# Side-chain replacements in a minibinder against Hsp90

The target is the molecular chaperone Hsp90 from an unclassified Chloroflexota bacterium, possibly a single domain of it.

Target sequence: MIRQMLYSGPSRAVLHEAYAKMGRIDEHAPIRTRSEIDIDAPIERVWEQLIDLPAWPTIDPSFRRVRLGASLAVDAHFSFVLNNFPIRARIAVFEPGRELTWTGVSLWFKAVDQHRLEPGIGGGTHYTVAESLAGILAPLFINSAQLKAQHDRWQAAFKRIVENSG

Starting minibinder: MSSAEKKDKIIRKVSENFPDEKAIKEFEKFLEYIESSPAGDILLLIFLIILREVDYEEYDDDDDSEVVKFFFSMLFKKFQFLVKILD

Modelled complex:
Amino acid sequence: MIRQMLYSGPSRAVLHEAYAKMGRIDEHAPIRTRSEIDIDAPIERVWEQLIDLPAWPTIDPSFRRVRLGASLAVDAHFSFVLNNFPIRARIAVFEPGRELTWTGVSLWFKAVDQHRLEPGIGGGTHYTVAESLAGILAPLFINSAQLKAQHDRWQAAFKRIVENSG
Amino acid sequence: MSSAEKKDKIIRKVSENFPDEKAIKEFEKFLEYIESSPAGDILLLIFLIILREVDYEEYDDDDDSEVVKFFFSMLFKKFQFLVKILD
Repeated sequence: MIRQMLYSGPSRAVLHEAYAKMGRIDEHAPIRTRSEIDIDAPIERVWEQLIDLPAWPTIDPSFRRVRLGASLAVDAHFSFVLNNFPIRARIAVFEPGRELTWTGVSLWFKAVDQHRLEPGIGGGTHYTVAESLAGILAPLFINSAQLKAQHDRWQAAFKRIVENSG
Repeated sequence: MSSAEKKDKIIRKVSENFPDEKAIKEFEKFLEYIESSPAGDILLLIFLIILREVDYEEYDDDDDSEVVKFFFSMLFKKFQFLVKILD
């Protein structure tokens, strides 16, 4: 318990270059989640909705103030607010139709957020979200169950929008 | 590093990034509360480490002042909790 409270994890640079870009989350982080959902829509449609980051607040109002600095590409920066936490994000993986991954920093917290798409049943899409979250005292602020609940709510709302908006 | 030195570094860091005189005075009272704890010296060190990990230039426009106030409010509540359970 005390070790988890004092775990800070890799530096921002190492987390970005050696973990996120390499398809990994921080497996030593005290807070780790994986959530998945099947969406009855083609991958191209799901991908187009996923990368429309400015629309995320309309899907889930826990997200606010999405700001894109440049075109979405590896190493592009963007920012948003999630549940009043200010997030500064840098894209680590941008593979159309397959993966959107970034490293996010909120104050002293550091995260890898992986969004992956695979072919699903019947021409649909299987959507997986994985996250690691670290920072000194992070377990006092959030646990893995709470973070997974947030991701599960996001995916359910996202699925509804993609399936109902055509 | 002494408790006084840790408090000095913390107050300086806060003052540099959040020059709200009322907030600084409340923050000073909070640091005295932490210091009064049996674990106060260690808690001040942890607080200072957290403050040093934040990149304050990321939060320097007007909309970010509310974000920063939220940051310190969260820290106050969590450190008050730590003081109580270590008492």

All structures and binding effects described here are computed predictions, not experimental observations.

## D64H/F71Y

Binder Asp64 forms a salt bridge with target Arg88, and binder Phe71 lies against target Leu107 and Trp108. The mutant ranks far lower, so the starting sequence remains the working design.

Tyr71 spreads across more of the target and hydrogen-bonds to its Ser106, but His64 finds no lasting partner, and binder Glu58 also loses its salt bridge to Arg88. The lost charge pairing may outweigh the added contact.

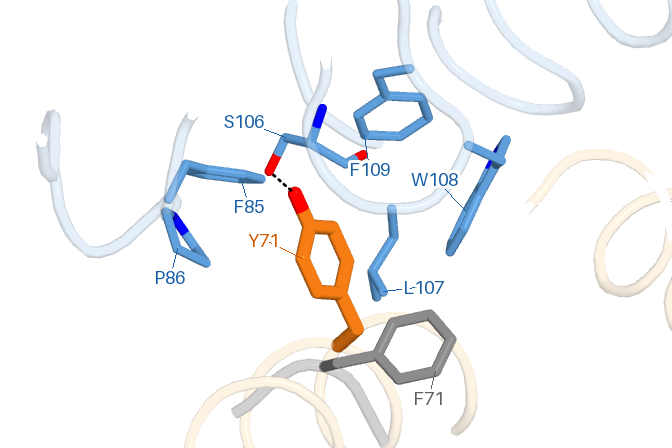
F71Y beside target Phe85, Ser106, Leu107 and Trp108, with the old side chain gray, the new one orange and target residues blue. The close-ups each come from a single predicted structure, whose polar contacts are dashed; only those that persist from model to model count as bonds in the text.

## E53Y/F70H

Glu53 of the binder hydrogen-bonds to target Ser8, while Phe70 rests on target Asn84. Replacing both gives a mutant that ranks much worse and is discarded.

No reliable binding arrangement is predicted. A bulky tyrosine may be unable to reproduce the glutamate's bond, though the more polar histidine could also be responsible.

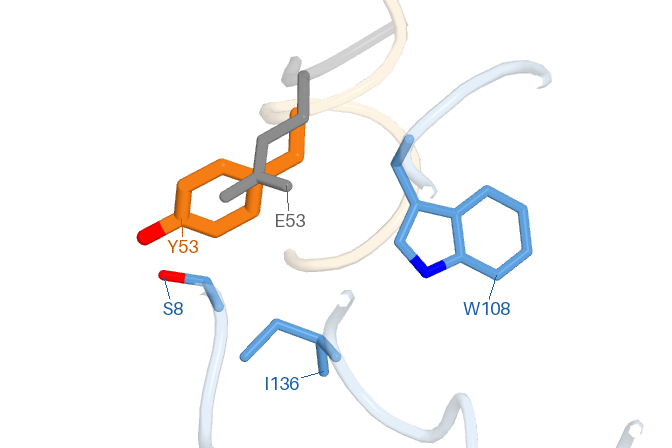
E53Y with target Ser8, Trp108 and Ile136.

## D63E/V67L

Both replacements add one carbon. Binder Asp63 only grazes target Arg65, and binder Val67 touches target Pro86. This mutant ranks higher and becomes the working design.

Glu63 now forms a salt bridge with Arg65, and Leu67 reaches target Val81 and Asn84 as well as Pro86. Nearby, binder Asp61 also pairs with Arg65, and binder Val68 meets target Leu107. Longer reach with unchanged chemistry probably helps, although the two contributions cannot be separated.

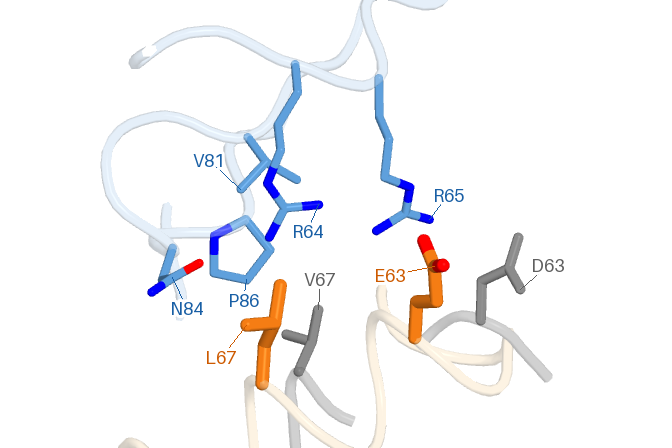
V67L and D63E near target Arg64, Arg65, Val81, Asn84 and Pro86.

## Y59D/L75Q

From a binder loop, Tyr59 contacts target Pro86, Arg88 and Leu107 and hydrogen-bonds to the Leu107 backbone. Binder Leu75, in helix 4, meets target Trp108 and Phe141. The mutant ranks far below the working design and is dropped.

Its position on the target is uncertain. Aspartate lacks tyrosine's ring and reach, and glutamine brings an amide to an aromatic surface, so either could undermine the packing.

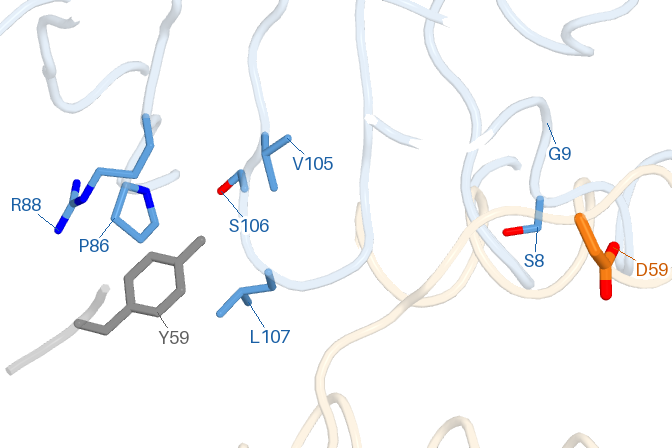
Y59D overlaid on the earlier design's pose, with target Pro86, Arg88 and Leu107.

## D55V/K78R/L82V

Binder Asp55 has no persistent target contact at this stage. Binder Lys78 lies along target Leu140 and Phe141 and hydrogen-bonds to the Leu140 backbone, while binder Leu82 touches target Leu137 and Leu140. The triple mutant ranks much lower and is set aside.

The prediction gives no dependable complex. Valine may be too short at position 82, and arginine, despite keeping the charge, may fit position 78 less well.

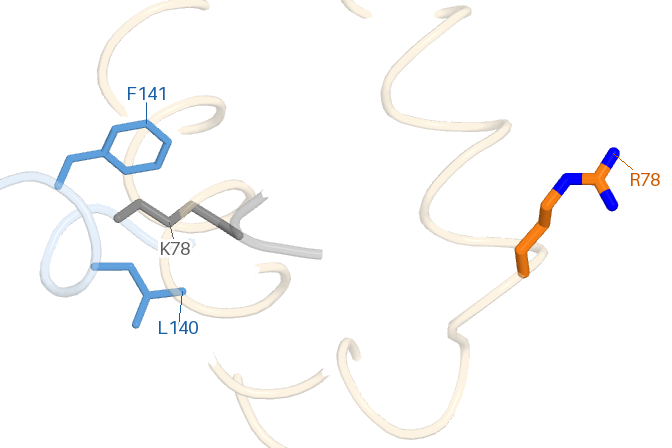
K78R placed on the earlier design's pose beside target Leu140 and Phe141.

## E58V/L67Q

Binder Glu58 forms a salt bridge with target Arg12 and meets target Arg88 through packing and a backbone hydrogen bond. Binder Leu67 covers target Val81, Asn84 and Pro86. The mutant ranks worse, leaving the working design unchanged.

Val58 keeps the Arg88 contacts but cannot pair with Arg12. Gln67 lets go of Asn84 and sets a polar group against nonpolar Val81 and Pro86. Both changes plausibly carry a cost.

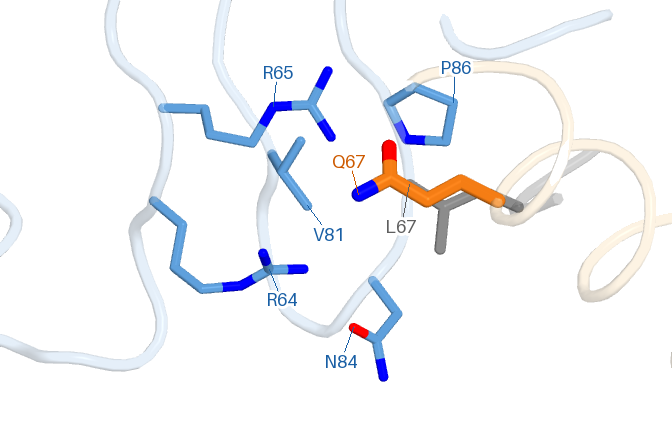
L67Q near target Val81, Asn84 and Pro86.

## I42F/F71I

Ile42, in binder helix 3, makes no sustained contact with the target. Binder Phe71 currently touches target Asn84, Phe85, Pro86 and Leu107. The mutant ranks better, and both replacements are carried forward.

Phe42 reaches target Leu6, extending the hydrophobic interface. Ile71 gives up Asn84 and Pro86 and sits among target Phe85, Leu107 and Trp108. Position 71 therefore does not require a ring, though the gain could come from either replacement.

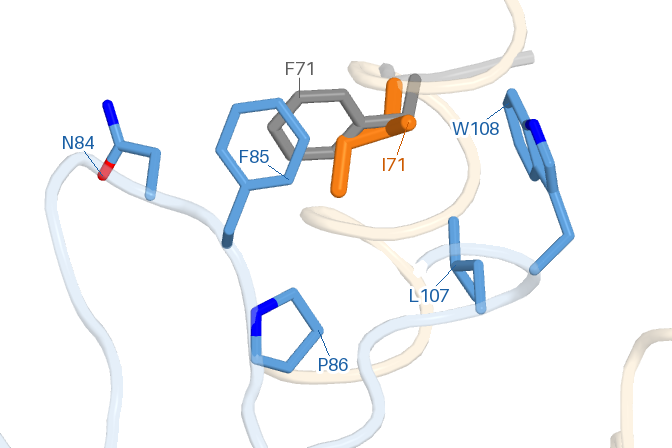
F71I among target Phe85, Leu107 and Trp108.

## E58T/K78Y

Binder Glu58 now pairs with both target Arg12 and Arg88, and binder Lys78 still engages target Leu140 and Phe141. With both replaced, the design ranks far worse, and the mutant is not kept.

Tyr78 preserves the lysine's contacts, including the hydrogen bond. Thr58, however, loses the salt bridges and only brushes Arg88, making it the likelier cause. Binder Phe42 and Leu82 also slip away from target Leu6 and Leu140, respectively.

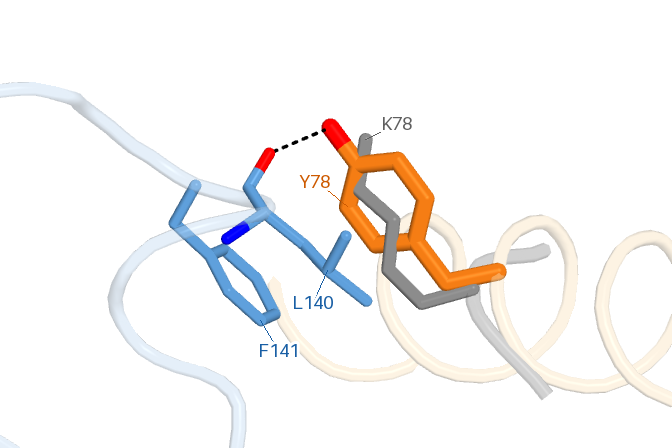
K78Y beside target Leu140 and Phe141.

## I71T/F72W/F81Y

In binder helix 4, Ile71 contacts target Phe85, Leu107 and Trp108, Phe72 leans on Trp108, and Phe81 skims target Leu140. This combination ranks lower and is not adopted.

Trp72 and Tyr81 gain no new partners. Thr71 loses Phe85, and binder Glu58 loses its salt bridge to target Arg88. A smaller, more polar residue at position 71 probably covers this hydrophobic patch less well.

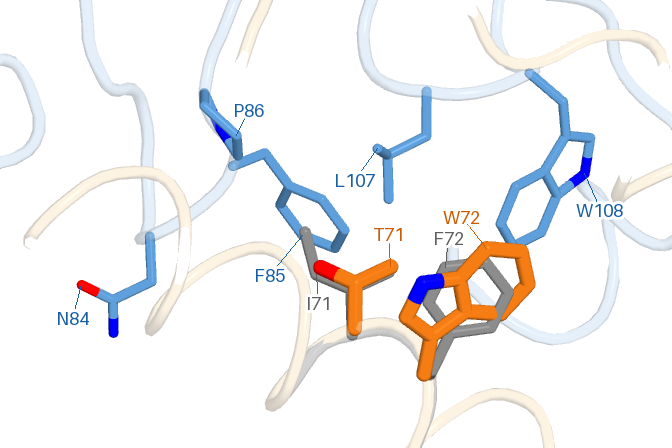
I71T and F72W with target Phe85, Leu107 and Trp108.

## F42Y/E53D/L82Q

On the binder, Phe42 touches target Leu6, Glu53 bonds to target Ser8, and Leu82 rests against target Leu137 and Leu140. The mutant ranks much worse, so the working design stands.

Each replacement gives something up: Tyr42 scarcely reaches Leu6, Asp53 loses the Ser8 bond, and Gln82 loses Leu137. Aspartate keeps the charge but appears too short, while the other replacements add polar groups beside leucines. Small packing gains elsewhere do not compensate.

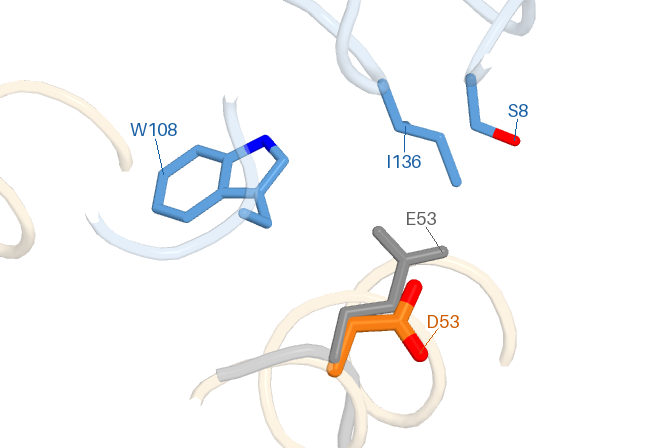
E53D with target Ser8, Trp108 and Ile136.

## E53V/E63K

Binder Glu53 supplies the hydrogen bond to target Ser8, and binder Glu63 forms salt bridges with target Arg64 and Arg65. Ranking far lower, this mutant is discarded.

It cannot be placed on the target with confidence. Valine's side chain cannot hydrogen-bond, and lysine brings positive charge to a position that faced arginines, where repulsion would be expected.

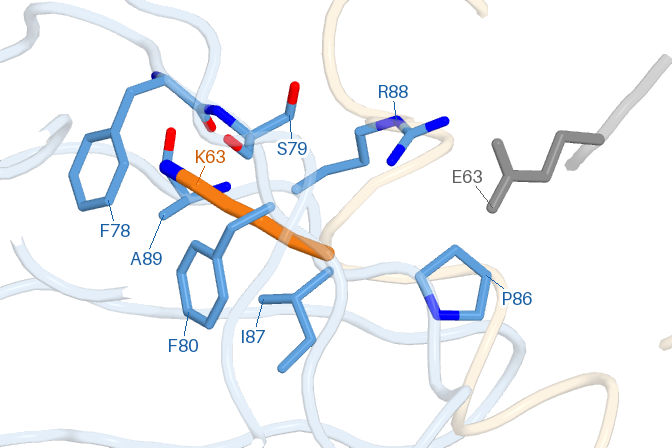
E63K superimposed on the earlier design's pose, near target Pro86, Ile87 and Arg88.

## L67I/F72Q/F81L

Binder Leu67 spans target Val81, Asn84 and Pro86. Binder Phe72 touches target Trp108, and binder Phe81 makes only marginal contact with target Leu140. The mutant ranks far worse and is left behind.

No trustworthy complex emerges. Isoleucine branches close to the backbone, like the original valine, and may lack leucine's reach. Removing the phenylalanines could also disturb the binder's own packing.

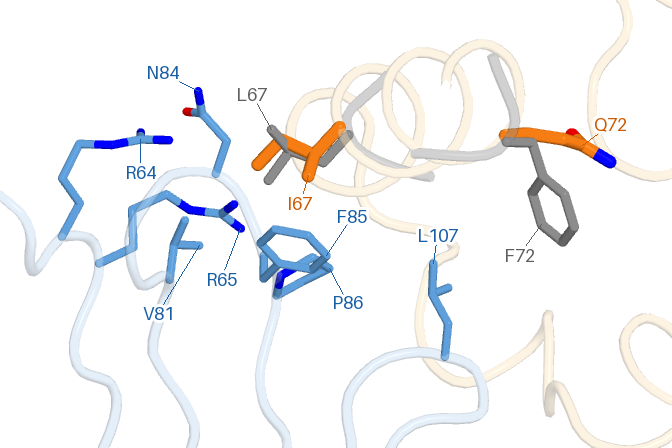
L67I and F72Q near target Val81, Asn84, Pro86 and Leu107.

## K6I/I49A/M74K

Lys6, in binder helix 1, has no regular target partner. Binder Ile49 contacts target Ile136, and binder Met74 contacts target Phe141. The mutant ranks higher and takes over as the working design.

Ile6 makes no steady contact either, while Ala49 and Lys74 only graze the former partners. The contacts do not explain the improvement, but they suggest that the old packing at positions 49 and 74 is dispensable.

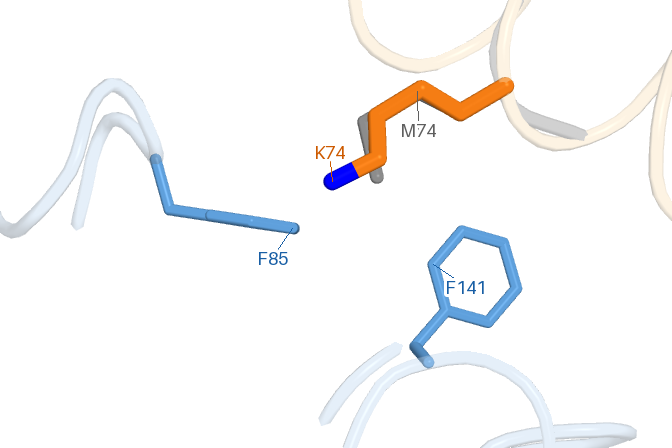
M74K beside target Phe85 and Phe141.

## E58S/I71T/F72K

Binder Glu58 engages target Arg12 and Arg88, and binder Ile71 sits among target Phe85, Leu107 and Trp108. Binder Phe72 now touches Trp108 only lightly. The mutant ranks much lower and is not retained.

Its binding mode is unresolved. Serine removes the negative charge, while threonine and lysine make the surface near Trp108 more polar. This agrees with earlier results at these positions without isolating a cause.

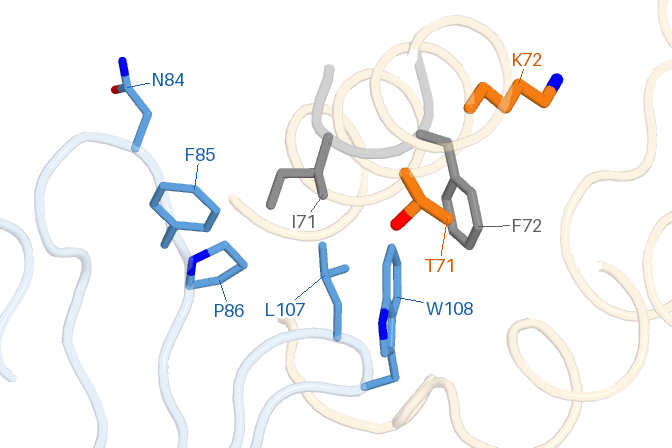
I71T and F72K with target Phe85, Leu107 and Trp108.

## S2T/E21K

Neither Ser2, near the binder's N terminus, nor Glu21, in its second helix, holds a contact with the target. The mutant ranks about the same, and the working design is kept.

Thr2 and Lys21 likewise stay out of the interface, which probably explains why even a charge reversal is tolerated.

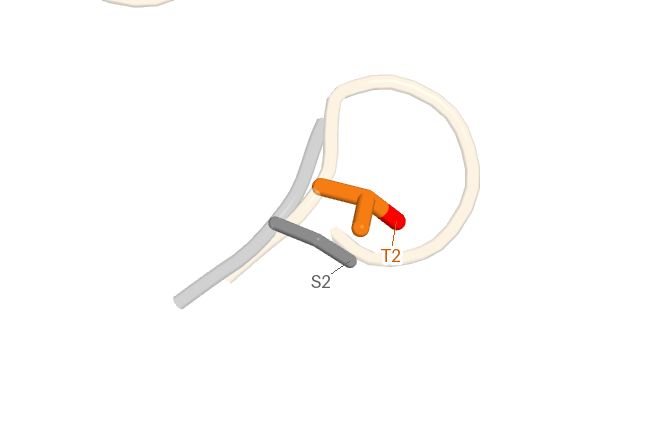
S2T, with no target residue close enough to be drawn.

## E53L/E58K/L82V

Binder Glu53 bonds to target Ser8, binder Glu58 engages target Arg12 and Arg88, and binder Leu82 meets target Leu137 and Leu140. The mutant ranks far worse and is dropped.

The prediction settles on no convincing arrangement. Leucine cannot make the Ser8 bond, lysine would be expected to repel the arginines, and valine shortens a hydrophobic contact. Any of these could contribute.

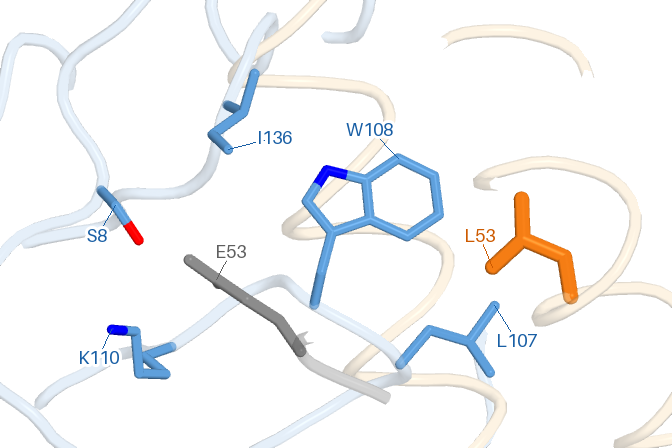
E53L laid over the earlier design's pose, with target Ser8, Leu107, Trp108 and Ile136.

## A49V/E63W/L75R

Binder Ala49 lightly touches target Ile136, binder Glu63 pairs with target Arg64 and Arg65, and binder Leu75 lies against target Trp108 and Phe141. The mutant ranks far lower, and the working design remains.

Again the placement is unreliable. Tryptophan cannot form the salt bridges, and arginine brings charge into a hydrophobic contact. Val49 seems a less likely cause, since earlier working designs accommodate the larger isoleucine.

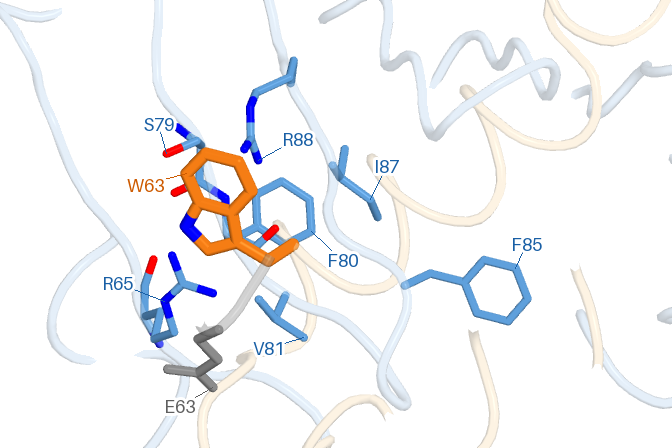
E63W overlaid on the earlier design's pose, near target Arg65, Val81, Phe85 and Arg88.

## The resulting design

The best design carries K6I/I42F/I49A/D63E/V67L/F71I/M74K. It ranks far higher than the starting sequence, and its interface is predicted with confidence.

Final sequence: MSSAEIKDKIIRKVSENFPDEKAIKEFEKFLEYIESSPAGDFLLLIFLAILREVDYEEYDDDEDSELVKFIFSKLFKKFQFLVKILD

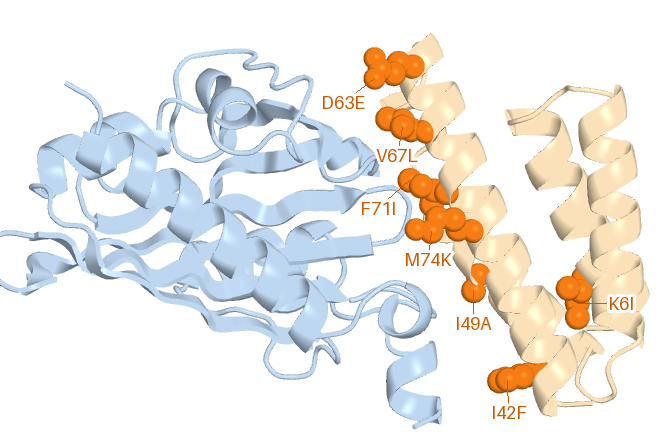
The final complex, with the target pale blue, the binder pale orange and side chains that differ from the start as orange spheres.

## What the target asks of a binder

The predictions favor a continuous hydrophobic face on binder helices 3 and 4. Binder Phe42, Ile46 and Ile50 together cover target Leu6, Trp108, Ile136 and Leu137. Binder Leu67 meets target Val81 and Pro86, while binder Val54, Val68, Ile71 and Leu75 gather around target Phe85, Leu107, Trp108 and Phe141. Binder Phe79 and Leu82 complete the face at target Leu137 and Leu140.

They also favor acidic side chains opposite the target's arginines: binder Glu58 for Arg12, and binder Asp61, Glu63 and Asp64 for the group of Arg64, Arg65, Arg67 and Arg88. Hydrogen bonds come from binder Glu53, whose length appears necessary to reach target Ser8, and from binder Tyr59 and Lys78, which reach the backbone of target Leu107 and Leu140, respectively.

Because every mutant combines replacements, the lessons for single positions remain inferences. The predictions argue against removing the negative charge at binder positions 58, 63 and 64, replacing Glu53 or Tyr59, shortening Leu82, or placing polar side chains at 67, 71, 75 and 82. Binder positions 2, 6, 21, 49 and 74 appear more tolerant of change.